User: What is the target, and where does the nanobody sit on it?

Expert: It is a protein from a prokaryotic dsDNA virus, annotated as containing a DnaA C-terminal domain. The site is mostly helical, with aromatic and aliphatic side chains beside acidic ones. All structures and binding changes here are a model's predictions, not observations.

User: The target sequence is: MIQKEINKIKFIAEQYLDIPLGSIDGEKRTRDISLARMVVGAFIICDLDISIGKACKLLNRDRTSFYFYQKKYKEYMSDCKIYPEYIELYNFIHDTYMNDQKSLLKDANTKNWLYKLETVKNHQKIIDRKMKQIEKEAKMLGI

The starting nanobody is: QVQLVESGGGLVQPGRSLRLSCAASGYSFKIRYMAWYRQAPGKQRELVASILSGGLTNYADSVKGRFTISRDNGKNTVYLQMNSLKPEDTAVYYCNVAANLYWGQGTQVTVSS

Computed backbone of the complex, before any changes:
């Protein structure tokens, strides 16, 4: 679900900045919390290609905030010397989130394989029961 | 400006230990991210371990349980304790701070009989 992915991105930003969980969704406007909102907002609309209208609902922020996030994204990403901490956080979110998506895809494939294996094991149990019944019937017939 | 001074590399026998250090200076902001990468000949540079200022760590699967990353925030220094070294750990080890913005020159680690 898309909200679950947004929650992961917020969590990553909060861990990087060592700010309390839920800070992005709160009302405080400290430098680190403002930085987190700006980068998370930009990542969602610019990297994940989520529309501003949908992003407003997912982050409970108005359209004006996202136009500001876009403007700052273009400014800060153009030159790493303008706001190095912005780029640091953006890079960390990008790399951590993308590695998590690769790991989740690998885990989903592993879950699918384990499900297939369990299904085959259950079928083998059914086959084993049927074989025992056939053997029992053969013995009763003197074969 | 930003300077990263790596130390602790060398030649060791398999099964032995090394401790790498990297001191960062000249960075104007809190150093939130510190990491060790390595690059073996003919291979791409890979993350070995990373640590955030709050203590959260991450390790490559190939080194889990053998390597330990730690940091001293007061000295802006990151450490890599490398135990049970294998020939496959042979590489140039690079210090990295500020999420891929700044890199050390690298220190050679060679694990060989």
């Amino acid at each position: 679900m898309i909200q679950k992915e947004i929650n992961k991105i917020k969590f990553i930003a909060e861990q990087y900045l060592d700010i309390p969980l839920g800070s992005i969704d709160g009302e405080k406007r400290t430098r680190d919390i403002s930085l987190a909102r700006m980068v998370v907002g930009a990542f969602i609309i610019c990297d994940l290609d989520i529309s501003i209208g949908k992003a407003c609902k997912l982050l409970n922020r108005d359209r004006t905030s996202f136009y500001f996030y876009q403007k700052k994204y273009k400014e800060y990403m153009s030159d790493c010397k303008i706001y190095p901490e912005y780029i640091e956080l953006y890079n960390f979110i990008h790399d951590t989130y993308m590695n998590d998506q690769k790991s989740l895809l690998k885990d989903a494939n592993t879950k699918n394989w384990l499900y297939k294996l369990e299904t085959v094991k259950n079928h083998q149990k059914i086959i084993d029961r049927k074989m025992k019944q056939i053997e029992k019937e053969a013995k009763m017939l003197g074969i | 400006q930003v300077q990263l001074v790596e130390s602790g590399g060398g030649l060791v026998q398999p099964g032995r230990s090394l401790r790498l250090s990297c001191a960062a200076s000249g960075y104007s902001f809190k150093i939130r991210y510190m990491a060790w990468y390595r690059q073996a000949p003919g291979k791409q540079r890979e993350l070995v371990a990373s640590i955030l200022s709050g203590g959260l760590t991450n390790y490559a699967d190939s080194v889990k349980g053998r390597f330990t990353i730690s940091r001293d925030n007061g000295k802006n220094t990151v450490y890599l304790q490398m135990n049970s070294l294998k020939p496959e750990d042979t590489a140039v080890y690079y210090c990295n701070v500020a999420a891929n913005l700044y890199w050390g020159q690298g220190t050679q680690v060679t694990v060989s009989s």

Numbering each chain sequentially, what touches what?

Expert: The binder's CDR1 and CDR2 cover target Tyr16, Leu17 and Phe92, with CDR1 also reaching Asp32, Pro84, Glu85 and Glu88. CDR3 runs along target Glu88, Asn91 and Asp95.

User: Round 1 is F29Y, in CDR1, where the binder's Phe29 rests against target Pro84 and Glu85. What happens?

Expert: It ranks better and becomes the baseline. Tyr29 keeps both contacts, binder Tyr27 settles against target Glu88, and binder Asn58 hydrogen-bonds to target Ser103. The hydroxyl may suit these acidic surroundings, though it shows no hydrogen bond to the target.

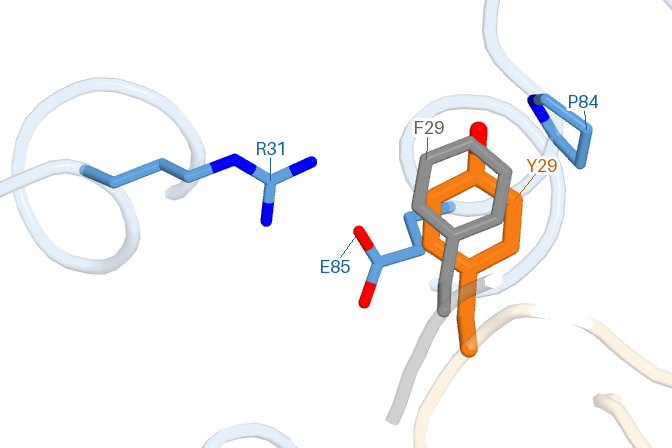
F29Y beside target Arg31, Pro84 and Glu85, with the old side chain gray, the new one orange and target residues blue. The close-ups each come from a single predicted structure, whose polar contacts are dashed; the discussion ignores those that don't recur across predictions.

User: Round 2 tries Y29G, removing the ring that lies on target Pro84 and Glu85. How does it fare?

Expert: Predicted binding is weaker. Gly29 makes no lasting contact, and binder Arg32 loses a salt bridge to target Glu85. The ring probably supplies surface that glycine cannot.

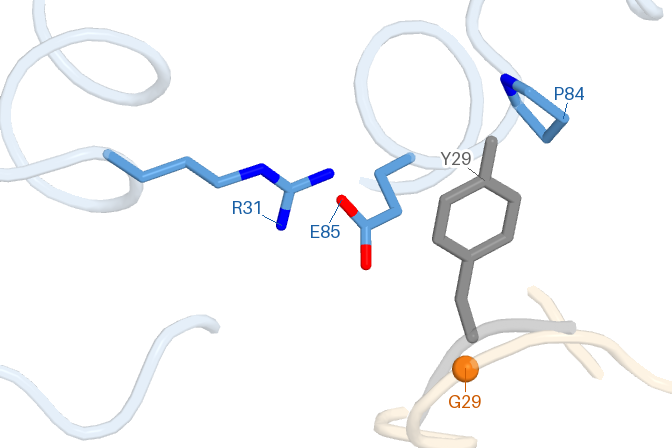
Y29G with target Arg31, Pro84 and Glu85.

User: In round 3, A98R replaces a CDR3 alanine that touches target Glu88. What is the result?

Expert: A predicted loss. Arg98 forms a salt bridge with Glu88 and binder Tyr29 gains a hydrogen bond to it, but binder Tyr27 and Ala99 lose their contacts there. The long side chain may crowd its neighbors.

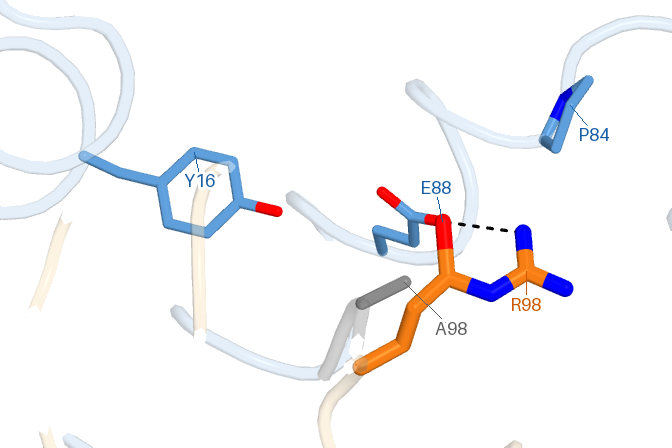
A98R with target Tyr16, Pro84 and Glu88.

User: Round 4 is A99V. Binder Ala99 touches target Glu88, and its backbone hydrogen-bonds to Asn91. What follows?

Expert: The change is predicted to be helpful and joins Tyr29 in the baseline. Val99 keeps those interactions and adds side-chain contact with target Tyr16, Asn91 and Phe92. Its branches probably fill space beside the aromatic rings.

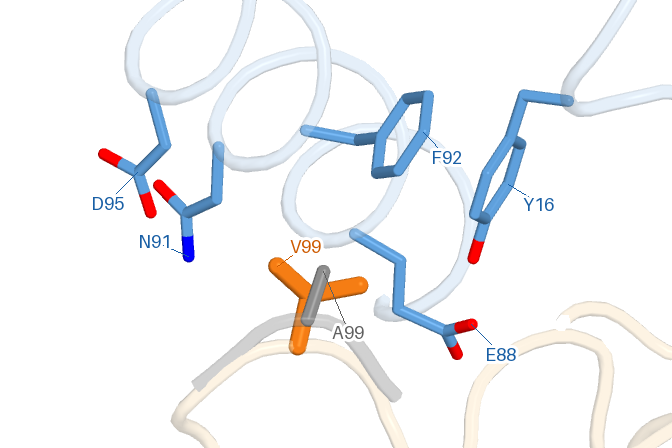
A99V among target Tyr16, Glu88, Asn91, Phe92 and Asp95.

User: What about round 5, Y27H+Y33N? In CDR1, Tyr27 touches and hydrogen-bonds to target Glu88, while Tyr33 meets target Phe92.

Expert: It ranks far worse, and no reliable binding position emerges. Asparagine may cover Phe92 poorly, but the two changes cannot be judged separately.

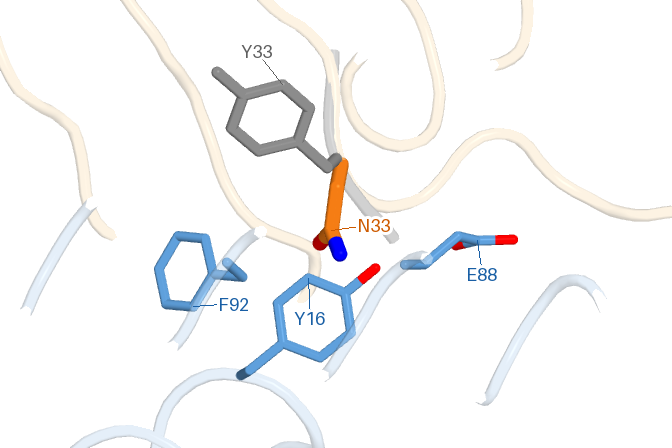
Y33N near target Tyr16, Glu88 and Phe92, with the variant overlaid on the earlier pose.

User: Round 6 pairs R32N+L52I. Binder Arg32 lies along target Tyr16 and Leu17, hydrogen-bonds to Leu17's backbone and forms a salt bridge with Asp32. Leu52, in CDR2, contacts target Tyr16 and Phe92. How does this compare?

Expert: Predicted binding is much weaker, with the binder's placement uncertain. Asparagine lacks arginine's reach and charge, and isoleucine branches closer to the backbone than leucine. Either could be responsible.

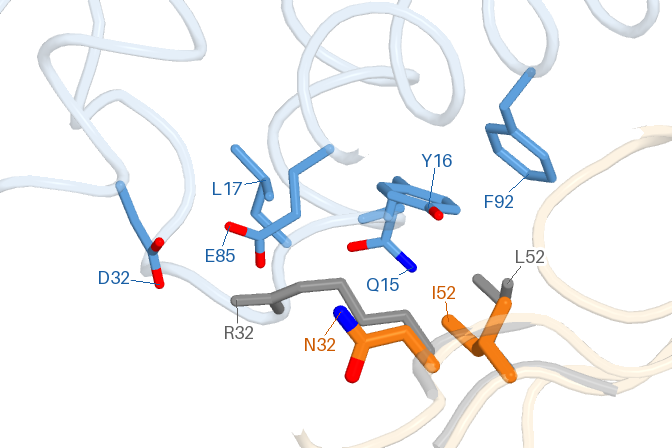
R32N+L52I overlaid on the earlier pose, with target Gln15, Tyr16, Leu17, Asp32, Glu85 and Phe92.

User: Round 7 changes only that leucine against target Tyr16 and Phe92, with L52K. What does it do?

Expert: It brings a large predicted loss and no dependable docking arrangement. A flexible, charged side chain is probably a poor substitute for leucine on this hydrophobic patch.

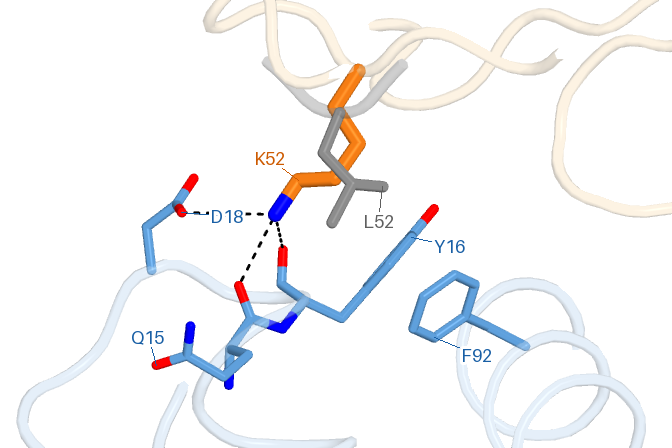
L52K with target Gln15, Tyr16, Asp18 and Phe92.

User: Round 8 is G54D+N100Y. CDR2's Gly54 grazes target Asp18, and CDR3's Asn100 hydrogen-bonds to target Asp95. What is predicted?

Expert: It is expected to be a far weaker binder, and the model cannot place it with confidence. The new aspartate could repel Asp18, or the bulky tyrosine could disrupt the bond to Asp95; neither is tested alone.

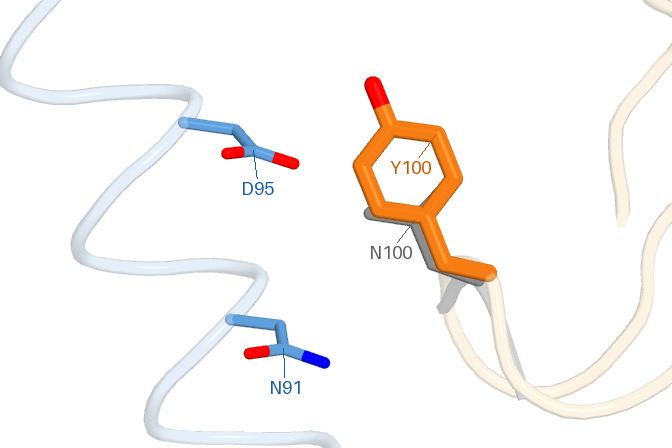
N100Y beside target Asn91 and Asp95, with the variant superimposed on the earlier pose.

User: Round 9 applies Y29F to the ring on target Pro84 and Glu85, now with binder Val99 present. How does it rank?

Expert: Far worse, with no trustworthy pose. The direction agrees with round 1, but the contacts do not explain so large an effect from one hydroxyl.

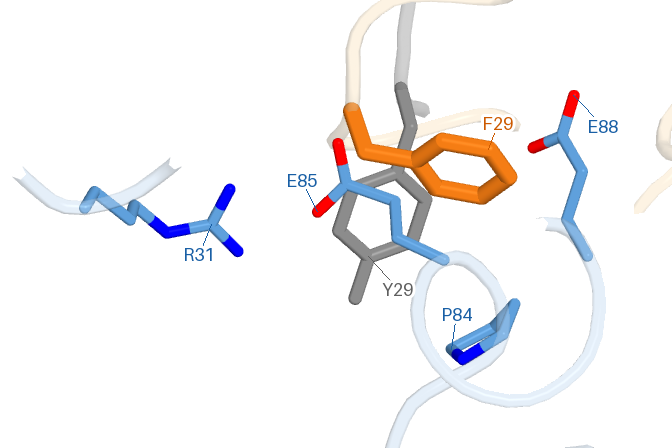
Y29F with target Arg31, Pro84, Glu85 and Glu88.

User: In round 10, L52H replaces the leucine touching target Tyr16 and Phe92. What comes of it?

Expert: The change is predicted to be harmful. His52 stays against Tyr16 and hydrogen-bonds to its backbone, but no longer reaches Phe92. Together with the lysine result, this suggests that nonpolar contact with both rings matters more than a polar bond.

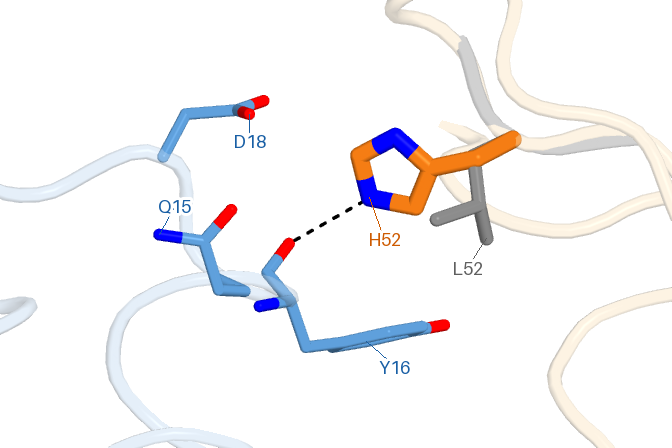
L52H near target Gln15, Tyr16 and Asp18, with the old binder overlaid on the new pose.

User: Round 11 is A98G, removing the methyl group that touches target Glu88. What is the outcome?

Expert: A predicted gain, so Gly98 enters the baseline. It only brushes Glu88, while binder Tyr29 now leans on that glutamate and hydrogen-bonds to it, and binder Tyr27 loses its close fit there. Arg98 also allowed the Tyr29 bond, so that alone is not the explanation; extra room or loop flexibility may contribute.

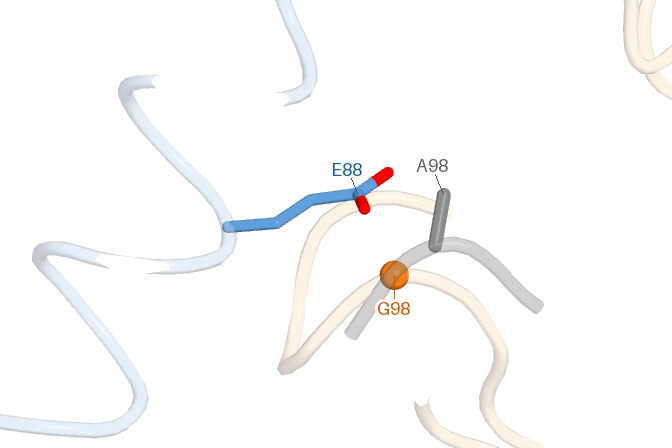
A98G beside target Glu88.

User: Round 12 tries Y33I, where the binder's tyrosine meets target Phe92. How does that go?

Expert: Predicted binding is far weaker. Ile33 touches both target Tyr16 and Phe92, but binder Val99 loses contact with Tyr16, and binder Asn100 loses its hydrogen bond to target Asp95. The tyrosine ring may help hold CDR3 in position.

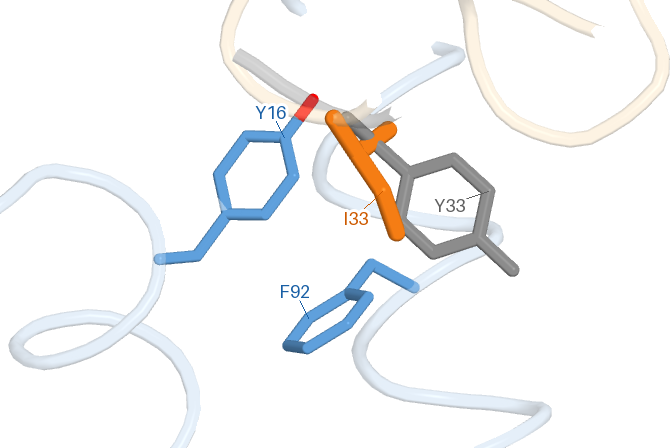
Y33I with target Tyr16 and Phe92.

User: Round 13 combines Y29N+Y33V. Binder Tyr29 covers target Pro84, Glu85 and Glu88, hydrogen-bonding to the last, and Tyr33 contacts target Phe92. What results?

Expert: It ranks much worse. Asn29 only skims Glu85, and Val33 touches target Tyr16 instead of Phe92. New contacts from binder Leu52 to target Gln15 and binder Leu56 to target Leu104 do not compensate. Both lost rings probably matter, though their shares are unknown.

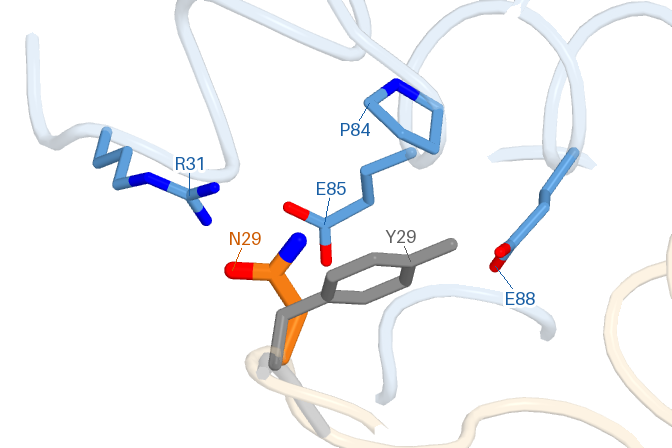
Y29N with target Arg31, Pro84, Glu85 and Glu88.

User: Round 14 is Y29F with binder Gly98 present, where Tyr29 spans target Pro84, Glu85 and Glu88 and hydrogen-bonds to Glu88. What happens here?

Expert: It is expected to be a weaker binder. Phe29 retains only the Glu85 contact. In this baseline, the hydroxyl plausibly anchors the ring through Glu88.

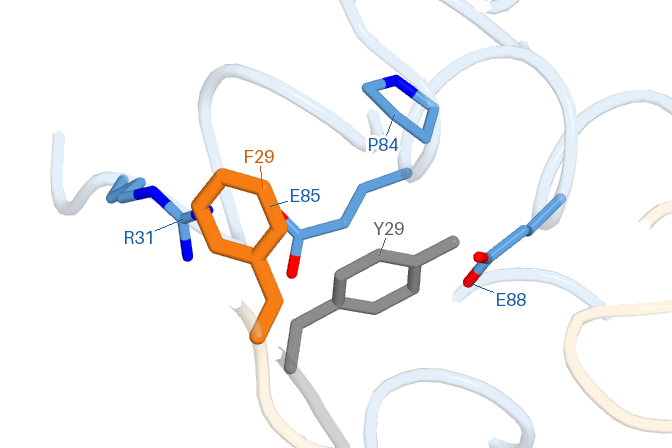
Y29F beside target Arg31, Pro84, Glu85 and Glu88.

User: Round 15 is G54S+L101M. Binder Gly54 makes glancing contact with target Asp18, and Leu101, in CDR3, rests on target Glu88. How does the pair do?

Expert: It ranks better, and both changes are kept. Ser54 sits against Asp18, while Met101 extends across target Pro84, Ile87 and Glu88, although binder Val99 loses contact with target Tyr16. A small polar group may suit Asp18, and flexible methionine may follow the helix surface, but neither can be credited alone.

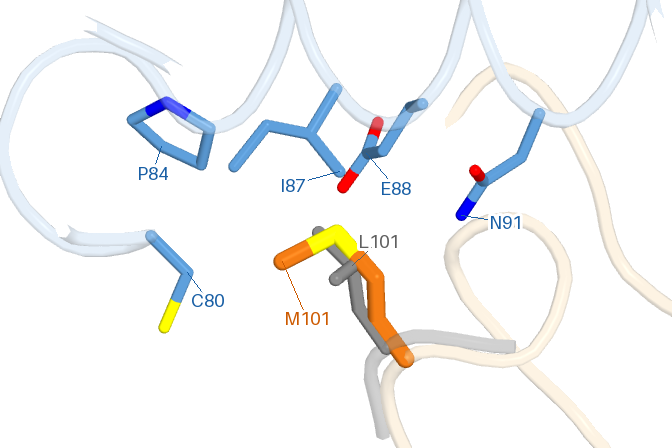
L101M with target Cys80, Pro84, Ile87, Glu88 and Asn91.

User: Which design is best overall?

Expert: The one carrying F29Y+G54S+A98G+A99V+L101M. It ranks far better than the start, and its interface is predicted with confidence.

Its sequence is: QVQLVESGGGLVQPGRSLRLSCAASGYSYKIRYMAWYRQAPGKQRELVASILSSGLTNYADSVKGRFTISRDNGKNTVYLQMNSLKPEDTAVYYCNVGVNMYWGQGTQVTVSS

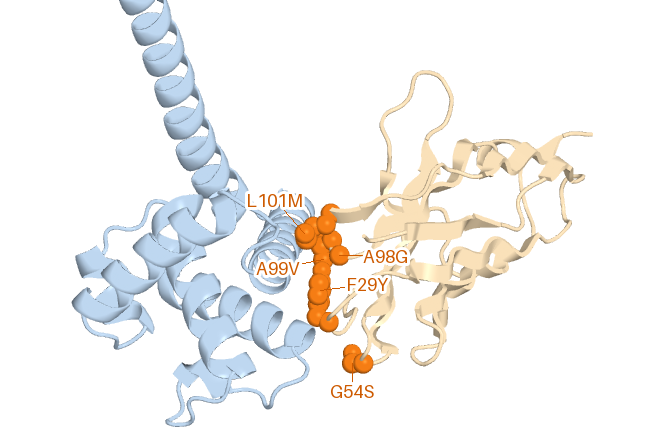
The whole final complex, with the target pale blue, the binder pale orange and side chains that differ from the start as orange spheres.

User: What does this target want from a binder?

Expert: The predictions favor nonpolar cover for target Tyr16 and Phe92: leucine at binder position 52 for both rings, with tyrosine at 33 and valine at 99 against Phe92. They also favor tyrosine at binder position 29, its ring on target Pro84 and Glu85 and its hydroxyl toward Glu88, with glycine nearby at 98.

Binder Ser54 and Met101 are favored as a pair. Binder Arg32 and Asn100 supply polar links to target Asp32 and Asp95 and look worth keeping, though each is only changed alongside another residue.

The predictions argue against shrinking binder Tyr29 or Tyr33, removing Tyr29's hydroxyl, placing lysine or histidine at 52, or putting arginine at 98. On this surface, a new salt bridge or hydrogen bond may not repay the close contacts it displaces.